The target is an adhesin from Gammaproteobacteria.

Target sequence: MRMIFTFIFLLPALALADTTTYLCNYGSYSDQEGNHKVKNKFELNFIVDKDTSKSYLLGNNGSSEVKLFESSDQLAFIEITATGNLMTTAIDSKFNSVHSRNSIMFGEMLPSQYYGKCEVK

Starting nanobody, numbered sequentially along the chain: QVQLQESGGGLVQAGGSLRLSCKASGILVQLYDMTWYRQAPGKERELVALISGQGYTKTVDSVKGRFTISRDNVQNTVYLEMNNLKPEDTAVYYCNAEDLTGVDSYWGQGTQVTVSS

In silico complex, binder last:
């Protein structure tokens, strides 16, 4: 009577990150000179990691942590760049978005607001 | 790998002209905010001119009417045309690229501009 010893290999469960991605595309902007169409694709990719309660904005080669403010009706992401620009991104309950850039460089005000929509991925 | 290489600096007499170039590799200049800065000895680095990824341009008041920033997407190069140069324009000129997210920022090594009286 041969006893067959079945070795059950318990593979470690791959932990899936609990993340939400907001992919935002902007088609127009305004500045001190008026309203303009976006000439080159302007896309923002925000990642919200629920496991760490941290949020990130993706660049071409990396990411930066951004501050998330949530309410029942909107999300806001806040970033201060390495060059000192203040950037904010608001997303409403219908996924309309405004991305605002405020910078003061050597006494020059360089503001702009971008208008678009986001998708959840 | 991203690289920015400035060129076109040198020694010039007051009233003269130079064209600086910032040739990029590893990025497309039209997808970045491109900025020229300068730093004179003993001074802080200061903004000179900006061309945004959308093509908006700005120059600091001290060089307005004398300096022009432009971009060539085929050559992947940003230019600073400097006219009516003055001794106070003497500095190392730096090119900066920042993507529209502000996440990625790159600097060139600089090119010396010296304006003699």
């Amino acid at each position: 009577m041969r006893m067959i010893f079945t070795f059950i290999f318990l593979l470690p469960a791959l932990a899936l990150a609990d993340t939400t991605t907001y992919l935002c595309n902007y088609g127009s902007y305004s500045d001190q000179e008026g309203n303009h169409k976006v000439k080159n694709k302007f896309e923002l990719n925000f990642i919200v990691d629920k496991d760490t309660s941290k949020s990130y904005l993706l660049g071409n080669n990396g990411s930066s942590e951004v501050k998330l403010f949530e309410s029942s009706d909107q999300l806001a992401f806040i970033e201060i760049t390495a060059t000192g620009n203040l950037m904010t991104t608001a997303i409403d309950s219908k996924f309309n978005s405004v991305h605002s850039r405020n910078s003061i460089m050597f006494g020059e005000m360089l503001p702009s607001q971008y208008y678009g929509k986001c998708e959840v991925k | 790998q991203v690289q920015l290489q400035e060129s076109g600096g040198g020694l010039v007499q007051a009233g003269g002209s130079l064209r600086l170039s910032c040739k990029a590799s590893g990025i497309l200049v039209q997808l970045y905010d491109m900025t020229w800065y300068r730093q004179a000895p003993g001074k802080e680095r200061e903004l000179v001119a900006l061309i945004s990824g959308q093509g908006y341009t700005k120059t600091v008041d001290s060089v307005k009417g004398r300096f022009t920033i432009s971009r060539d997407n085929v050559q992947n190069t940003v230019y600073l045309e400097m006219n009516n140069l003055k001794p106070e324009d003497t500095a190392v000129y730096y090119c900066n690229a920042e993507d529209l997210t502000g996440v990625d920022s790159y600097w060139g090594q600089g090119t010396q501009v010296t304006v003699s009286s």

All structures and outcomes here are computational predictions, and none has been tested experimentally.

The first design changed D to N at position 99 and S to Q at position 105, both in CDR3. Predicted affinity decreased, and the nanobody could not be placed reliably. Its D99 had hydrogen bonded to the backbone of target N60, while S105 had no lasting contact. Asparagine may have served that bond less well, but the mutations were not separated.

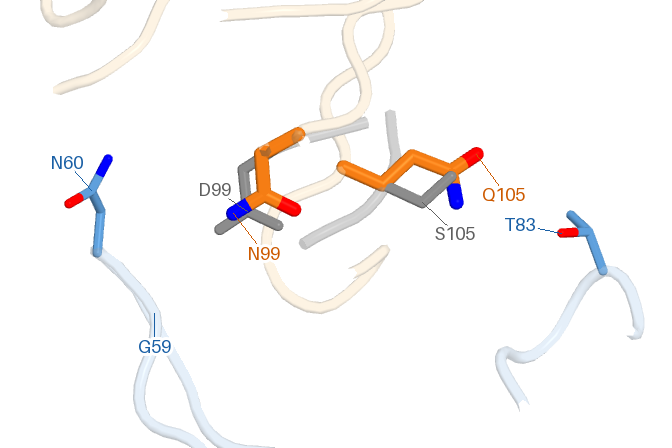
D to N at position 99 and S to Q at position 105 near target G59, N60 and T83, with old side chains gray, new ones orange and target residues blue. Here and below, any dashes link polar atoms that lie close in one sampled model; the description keeps to bonds found in a majority of the models.

Back on the starting sequence, CDR1 received L to P at position 31 and D to N at position 33. This was predicted to impair binding and left the complex uncertain. Binder L31 had only grazed target N40, but D33 had formed a salt bridge with target R101, which neutral asparagine cannot do. Proline could also have distorted the loop.

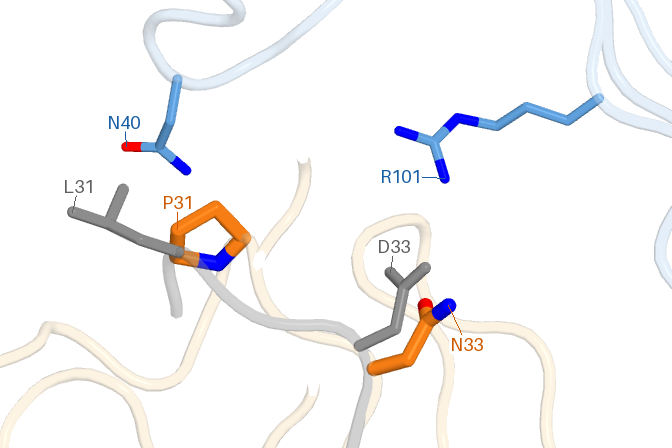
L to P at position 31 and D to N at position 33, with target N40 and R101.

E to R at position 98 with L to Y at position 100, both in CDR3, gave a predicted loss. Binder E98 had been marginally in contact with target T81, T83 and N85, and L100 had rested against target F42. No dependable binding mode emerged, so I could not tell whether the charge reversal or the bulkier ring was responsible.

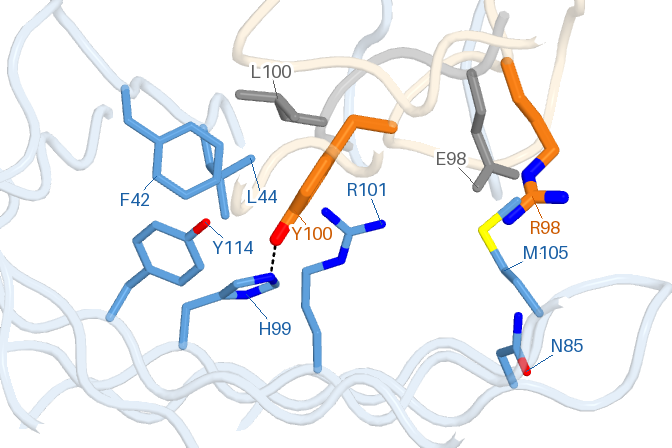
L to Y at position 100 and E to R at position 98, with target residues including F42, L44, N85 and R101.

Q to E at position 30 in CDR1 was combined with Y to K at position 56 in CDR2. Predicted affinity increased, and this became the working design. The tyrosine had only brushed target D31, E33 and L110, whereas lysine formed salt bridges with both acidic residues. Position 30 stayed loosely in touch with target N40. Charge pairing was therefore the likelier explanation, though lysine was not tested alone. The gain came despite lost CDR3 contacts with target L44 and G59.

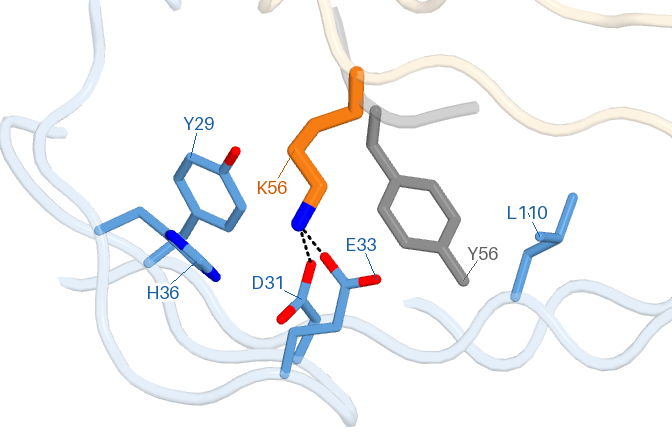
Y to K at position 56, with target Y29, D31, E33, H36 and L110.

Next came I to T at position 27 in CDR1 and L to M at position 50 in CDR2. Predicted affinity was essentially unchanged, so the working design stayed. Position 27 lost a faint contact with target N61. Methionine fitted against target M105 and F106, where leucine had just reached M105, and binder E30 settled against target N40. The added contact brought no net benefit.

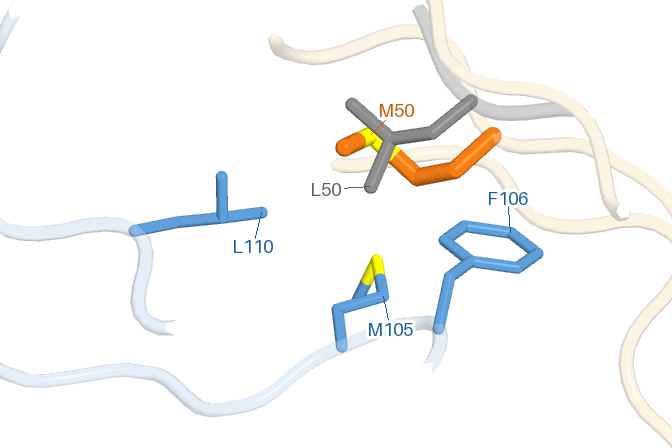
L to M at position 50, with target M105, F106 and L110.

With Q to E at position 54 in CDR2 and T to E at position 101 in CDR3, predicted affinity was lower than for the working design. Binder Q54 had lain against target Y29 and V38 and hydrogen bonded to the backbone of K39 and N40, while T101 had touched target L57. The variant had no reliable placement. Glutamate lacks glutamine's side-chain hydrogen bond donor, which may have mattered at those backbone contacts.

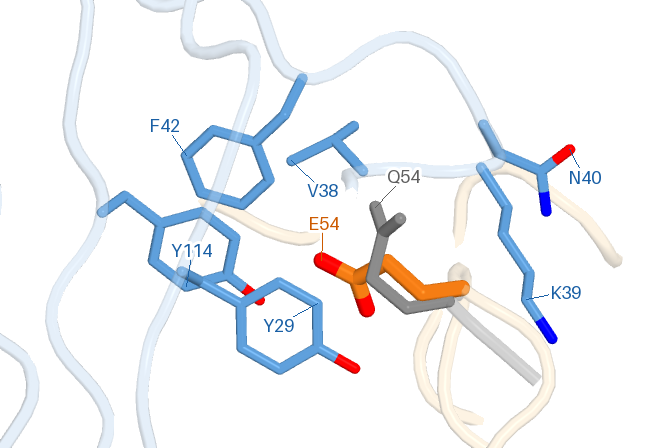
Q to E at position 54, with the variant laid onto the earlier pose beside target Y29, V38, K39 and N40.

Pairing L to M at position 50 with V to N at position 103 was predicted to diminish binding sharply, and the model found no convincing complex. Binder V103, in CDR3, had covered target L57, G59, G62, S63 and S64. Since M50 had been tolerated earlier, suspicion fell on asparagine, a polar group that would be costly to bury against this patch.

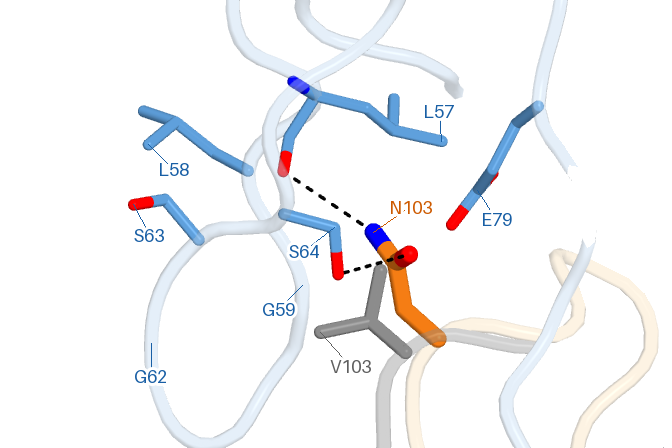
V to N at position 103, with target L57, G59, G62, S63 and S64.

On its own, T to E at position 101 was predicted to improve binding, and it joined the working design. Threonine had contacted only target L57, while glutamate extended across L44, L57, L58 and G59. The benefit probably came from reach, since glutamate's methylene groups can lie against nonpolar residues. This also implicated E54 in the earlier loss with both glutamates.

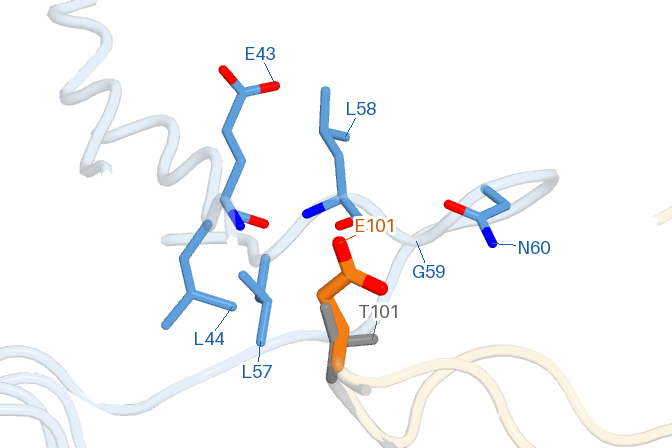
T to E at position 101, with target L44, L57, L58 and G59.

Another design combined Y to I at position 32, D to G at position 99 and V to M at position 103. The result was a large predicted loss, with no trustworthy binding mode. Binder Y32, in CDR1, and D99 had both hydrogen bonded to target N60, and neither new side chain could do so. Methionine also changed the shape presented to the target's L57 patch, so no single mutation could be blamed.

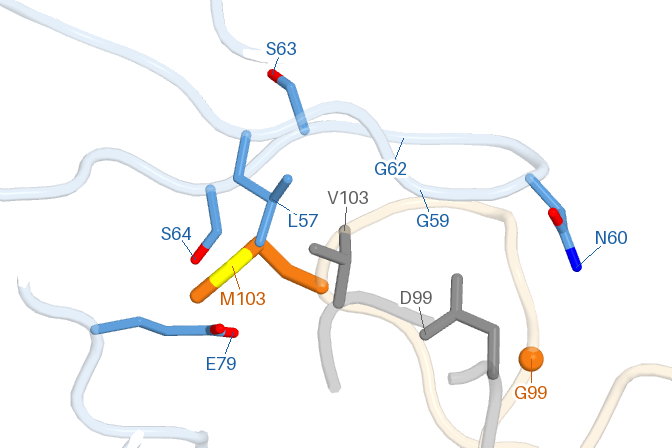
V to M at position 103 and D to G at position 99, with the variant laid onto the earlier pose near target L57, N60 and S64.

A lone mutation in CDR3, D to S at position 104, decreased predicted affinity. Aspartate had hydrogen bonded to the backbone of target N60, N61 and G62. Serine merely skimmed N61, and binder Y32 also lost its close fit against N60. A carboxylate can accept bonds from successive backbone NH groups in a loop, a job for which serine was apparently too small.

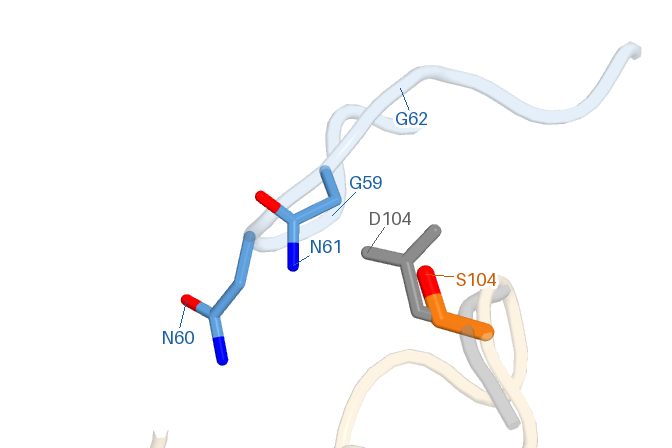
D to S at position 104, with target G59, N60, N61 and G62.

L to I at position 50 together with Q to E at position 54 was predicted to impair binding. Isoleucine kept leucine's contact with target M105. Glutamate left target V38, K39 and N40, stayed against Y29 and Y114, and gained a salt bridge to R101 and hydrogen bonds to S112 and Y114. Binder E30, K56 and L100 also added contacts. However, binder G53 lost its backbone bond to target N40, and Y32 and D99 lost contacts with N60. Those losses may have outweighed the new interactions.

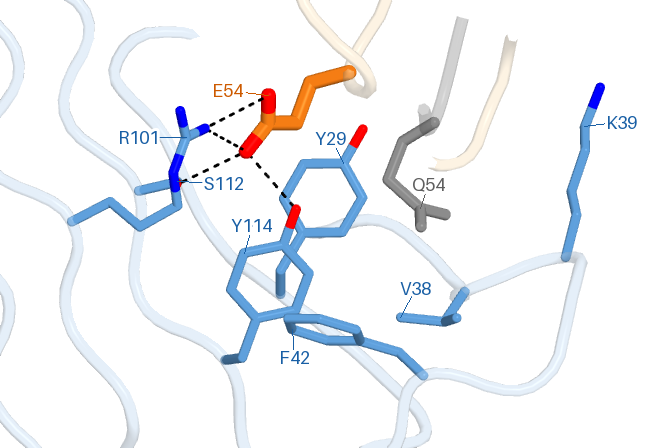
Q to E at position 54, with target Y29, V38, R101, S112 and Y114.

The following design carried L to P at position 28 in CDR1, again with L to I at position 50 and Q to E at position 54. Predicted affinity was much higher than for the working design, and all three were kept. The nanobody shifted on the target. P28 met target N40 where leucine had made no stable contact, E30 hydrogen bonded to N40, and L31 settled against N40 and F42. I50 still touched target M105. E54 again engaged target R101, S112 and Y114, and added a backbone hydrogen bond to Y29.

Only the proline distinguished this from the previous design, so it made the difference in this combination. It may have stiffened CDR1 in a shape that compensated for the bonds CDR2 no longer made to target N40.

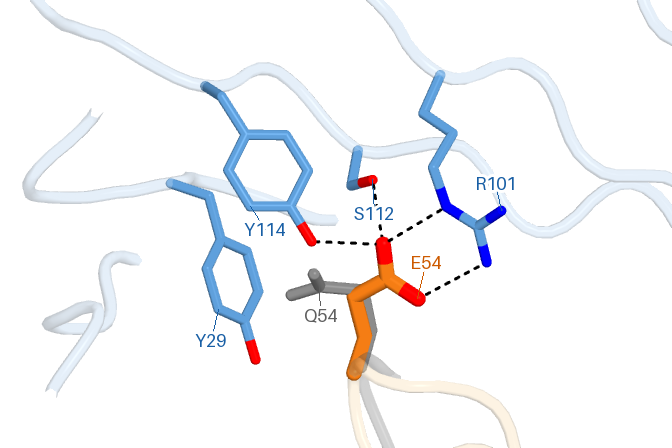
Q to E at position 54, with the old binder laid onto the new pose beside target Y29, R101, S112 and Y114.

V to M at position 103 plus S to E at position 105 was predicted to boost binding, giving a new working design. Methionine retained target L57, G59 and S63, gave up G62, and reached L58 and S64. Position 105 had no persistent contact before or after. Binder D104 traded its bond to the target's G62 backbone for another to N61, and E30 gained one to the N40 backbone. The longer nonpolar side chain was the plausible contributor, though it was not isolated.

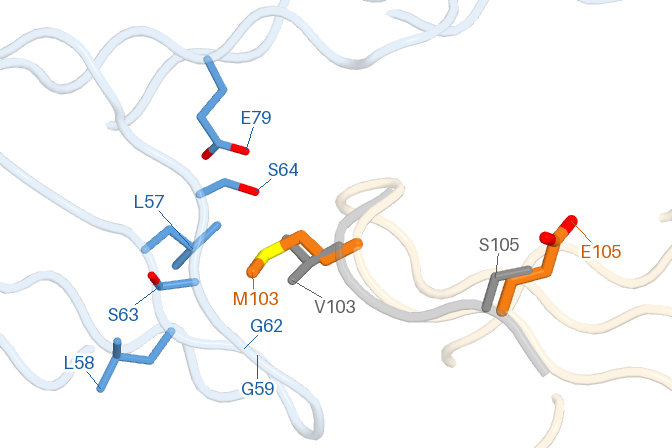
V to M at position 103 and S to E at position 105, with target L57, L58, G59, S63 and S64.

Predicted affinity fell steeply with D to E at position 33 and M to D at position 103, and the binding mode became uncertain. Position 33 kept its charge, but the extra length may have disturbed its salt bridge to target R101. Aspartate at 103 put a charge where methionine had covered target L57 and its neighbors, not far from acidic E79. Either could have contributed.

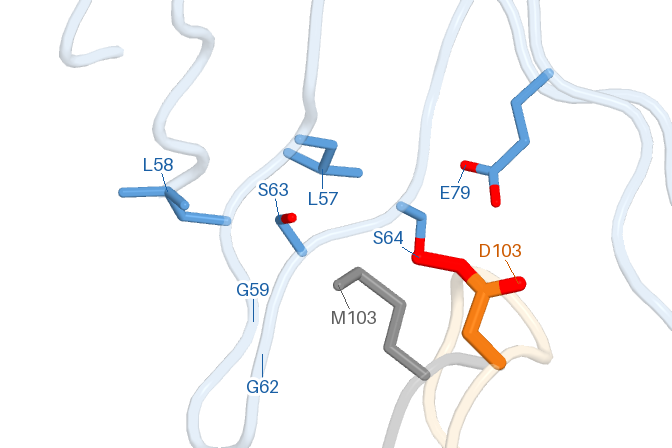
M to D at position 103, with target L57, G59, S64 and E79.

K to I at position 58 in CDR2 and M to T at position 103 produced a predicted loss. Isoleucine stayed against target F106 and E108 and added M105, but could not keep lysine's salt bridge to E108. Threonine hydrogen bonded to target S64 and touched G62, yet no longer reached L57 or L58. The new contacts apparently did not repay the lost charge pair and nonpolar coverage.

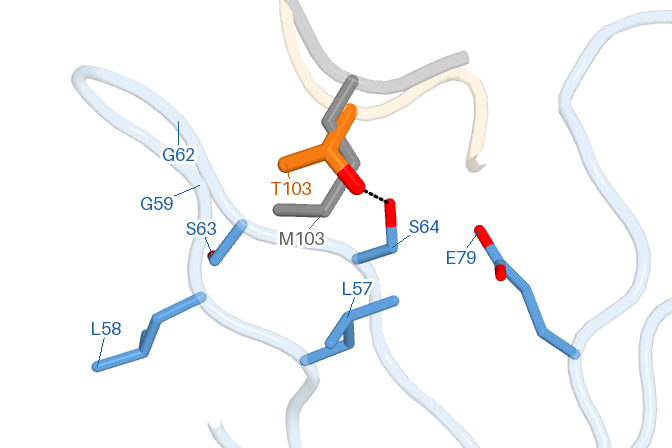
M to T at position 103, with target L57, L58, G62, S63 and S64.

With E to D at position 101, predicted affinity was lower. In the working design, glutamate had contacted target L44 and L57 and hydrogen bonded to H99. Aspartate kept L57 but lost L44 and H99, while remaining near the like charge of target E79. Because the charge was unchanged, this supported length as the useful property.

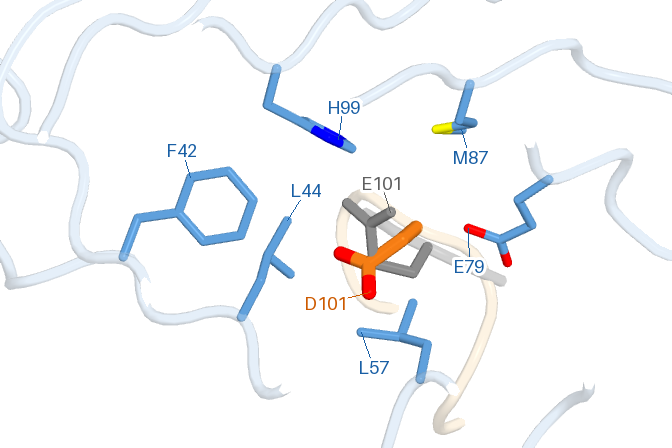
E to D at position 101, with target L44, L57, E79 and H99.

The best design overall was the one that introduced M103 and E105, and it also carried P28, E30, I50, E54, K56 and E101. Its interface was modelled with confidence, and its predicted affinity was far higher than the starting nanobody's.

Final sequence: QVQLQESGGGLVQAGGSLRLSCKASGIPVELYDMTWYRQAPGKERELVAIISGEGKTKTVDSVKGRFTISRDNVQNTVYLEMNNLKPEDTAVYYCNAEDLEGMDEYWGQGTQVTVSS

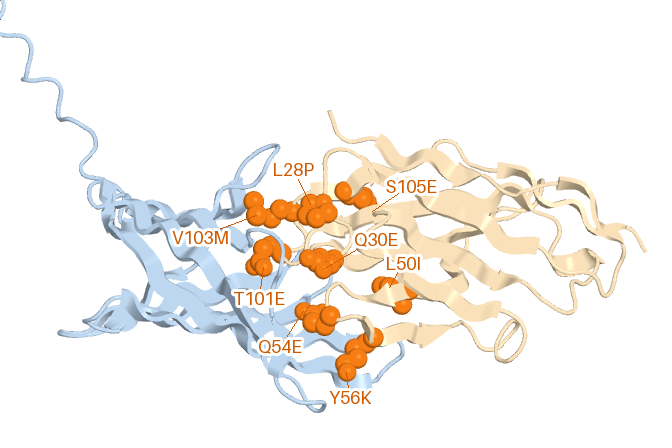
The whole final complex, with the target pale blue, the binder pale orange and side chains that differ from the start as orange spheres.

The predictions favored matching this target's charges: binder K56 against target D31 and E33, K58 against E108, and D33 against R101. Binder E54 also paired with R101 and bonded to S112 and Y114, but was favored only alongside P28, with CDR1 seated on target N40 and F42.

In CDR3, the predictions favored reach and coverage: glutamate at 101 to span target L44, L57 and H99, and a nonpolar side chain, preferably methionine, at 103 over L57 and its neighbors. Aspartate at 104 gripped the target's N60 and N61 loop, supported by binder Y106. Nonpolar residues completed the interface, with binder L100 on target F42, I50 on M105 and framework L47 on F106.

The clearest things to avoid were shorter side chains at 101 and 104. Polar or charged residues at 103, and replacements for D33, K58 or D99, also accompanied predicted losses, though always alongside other mutations.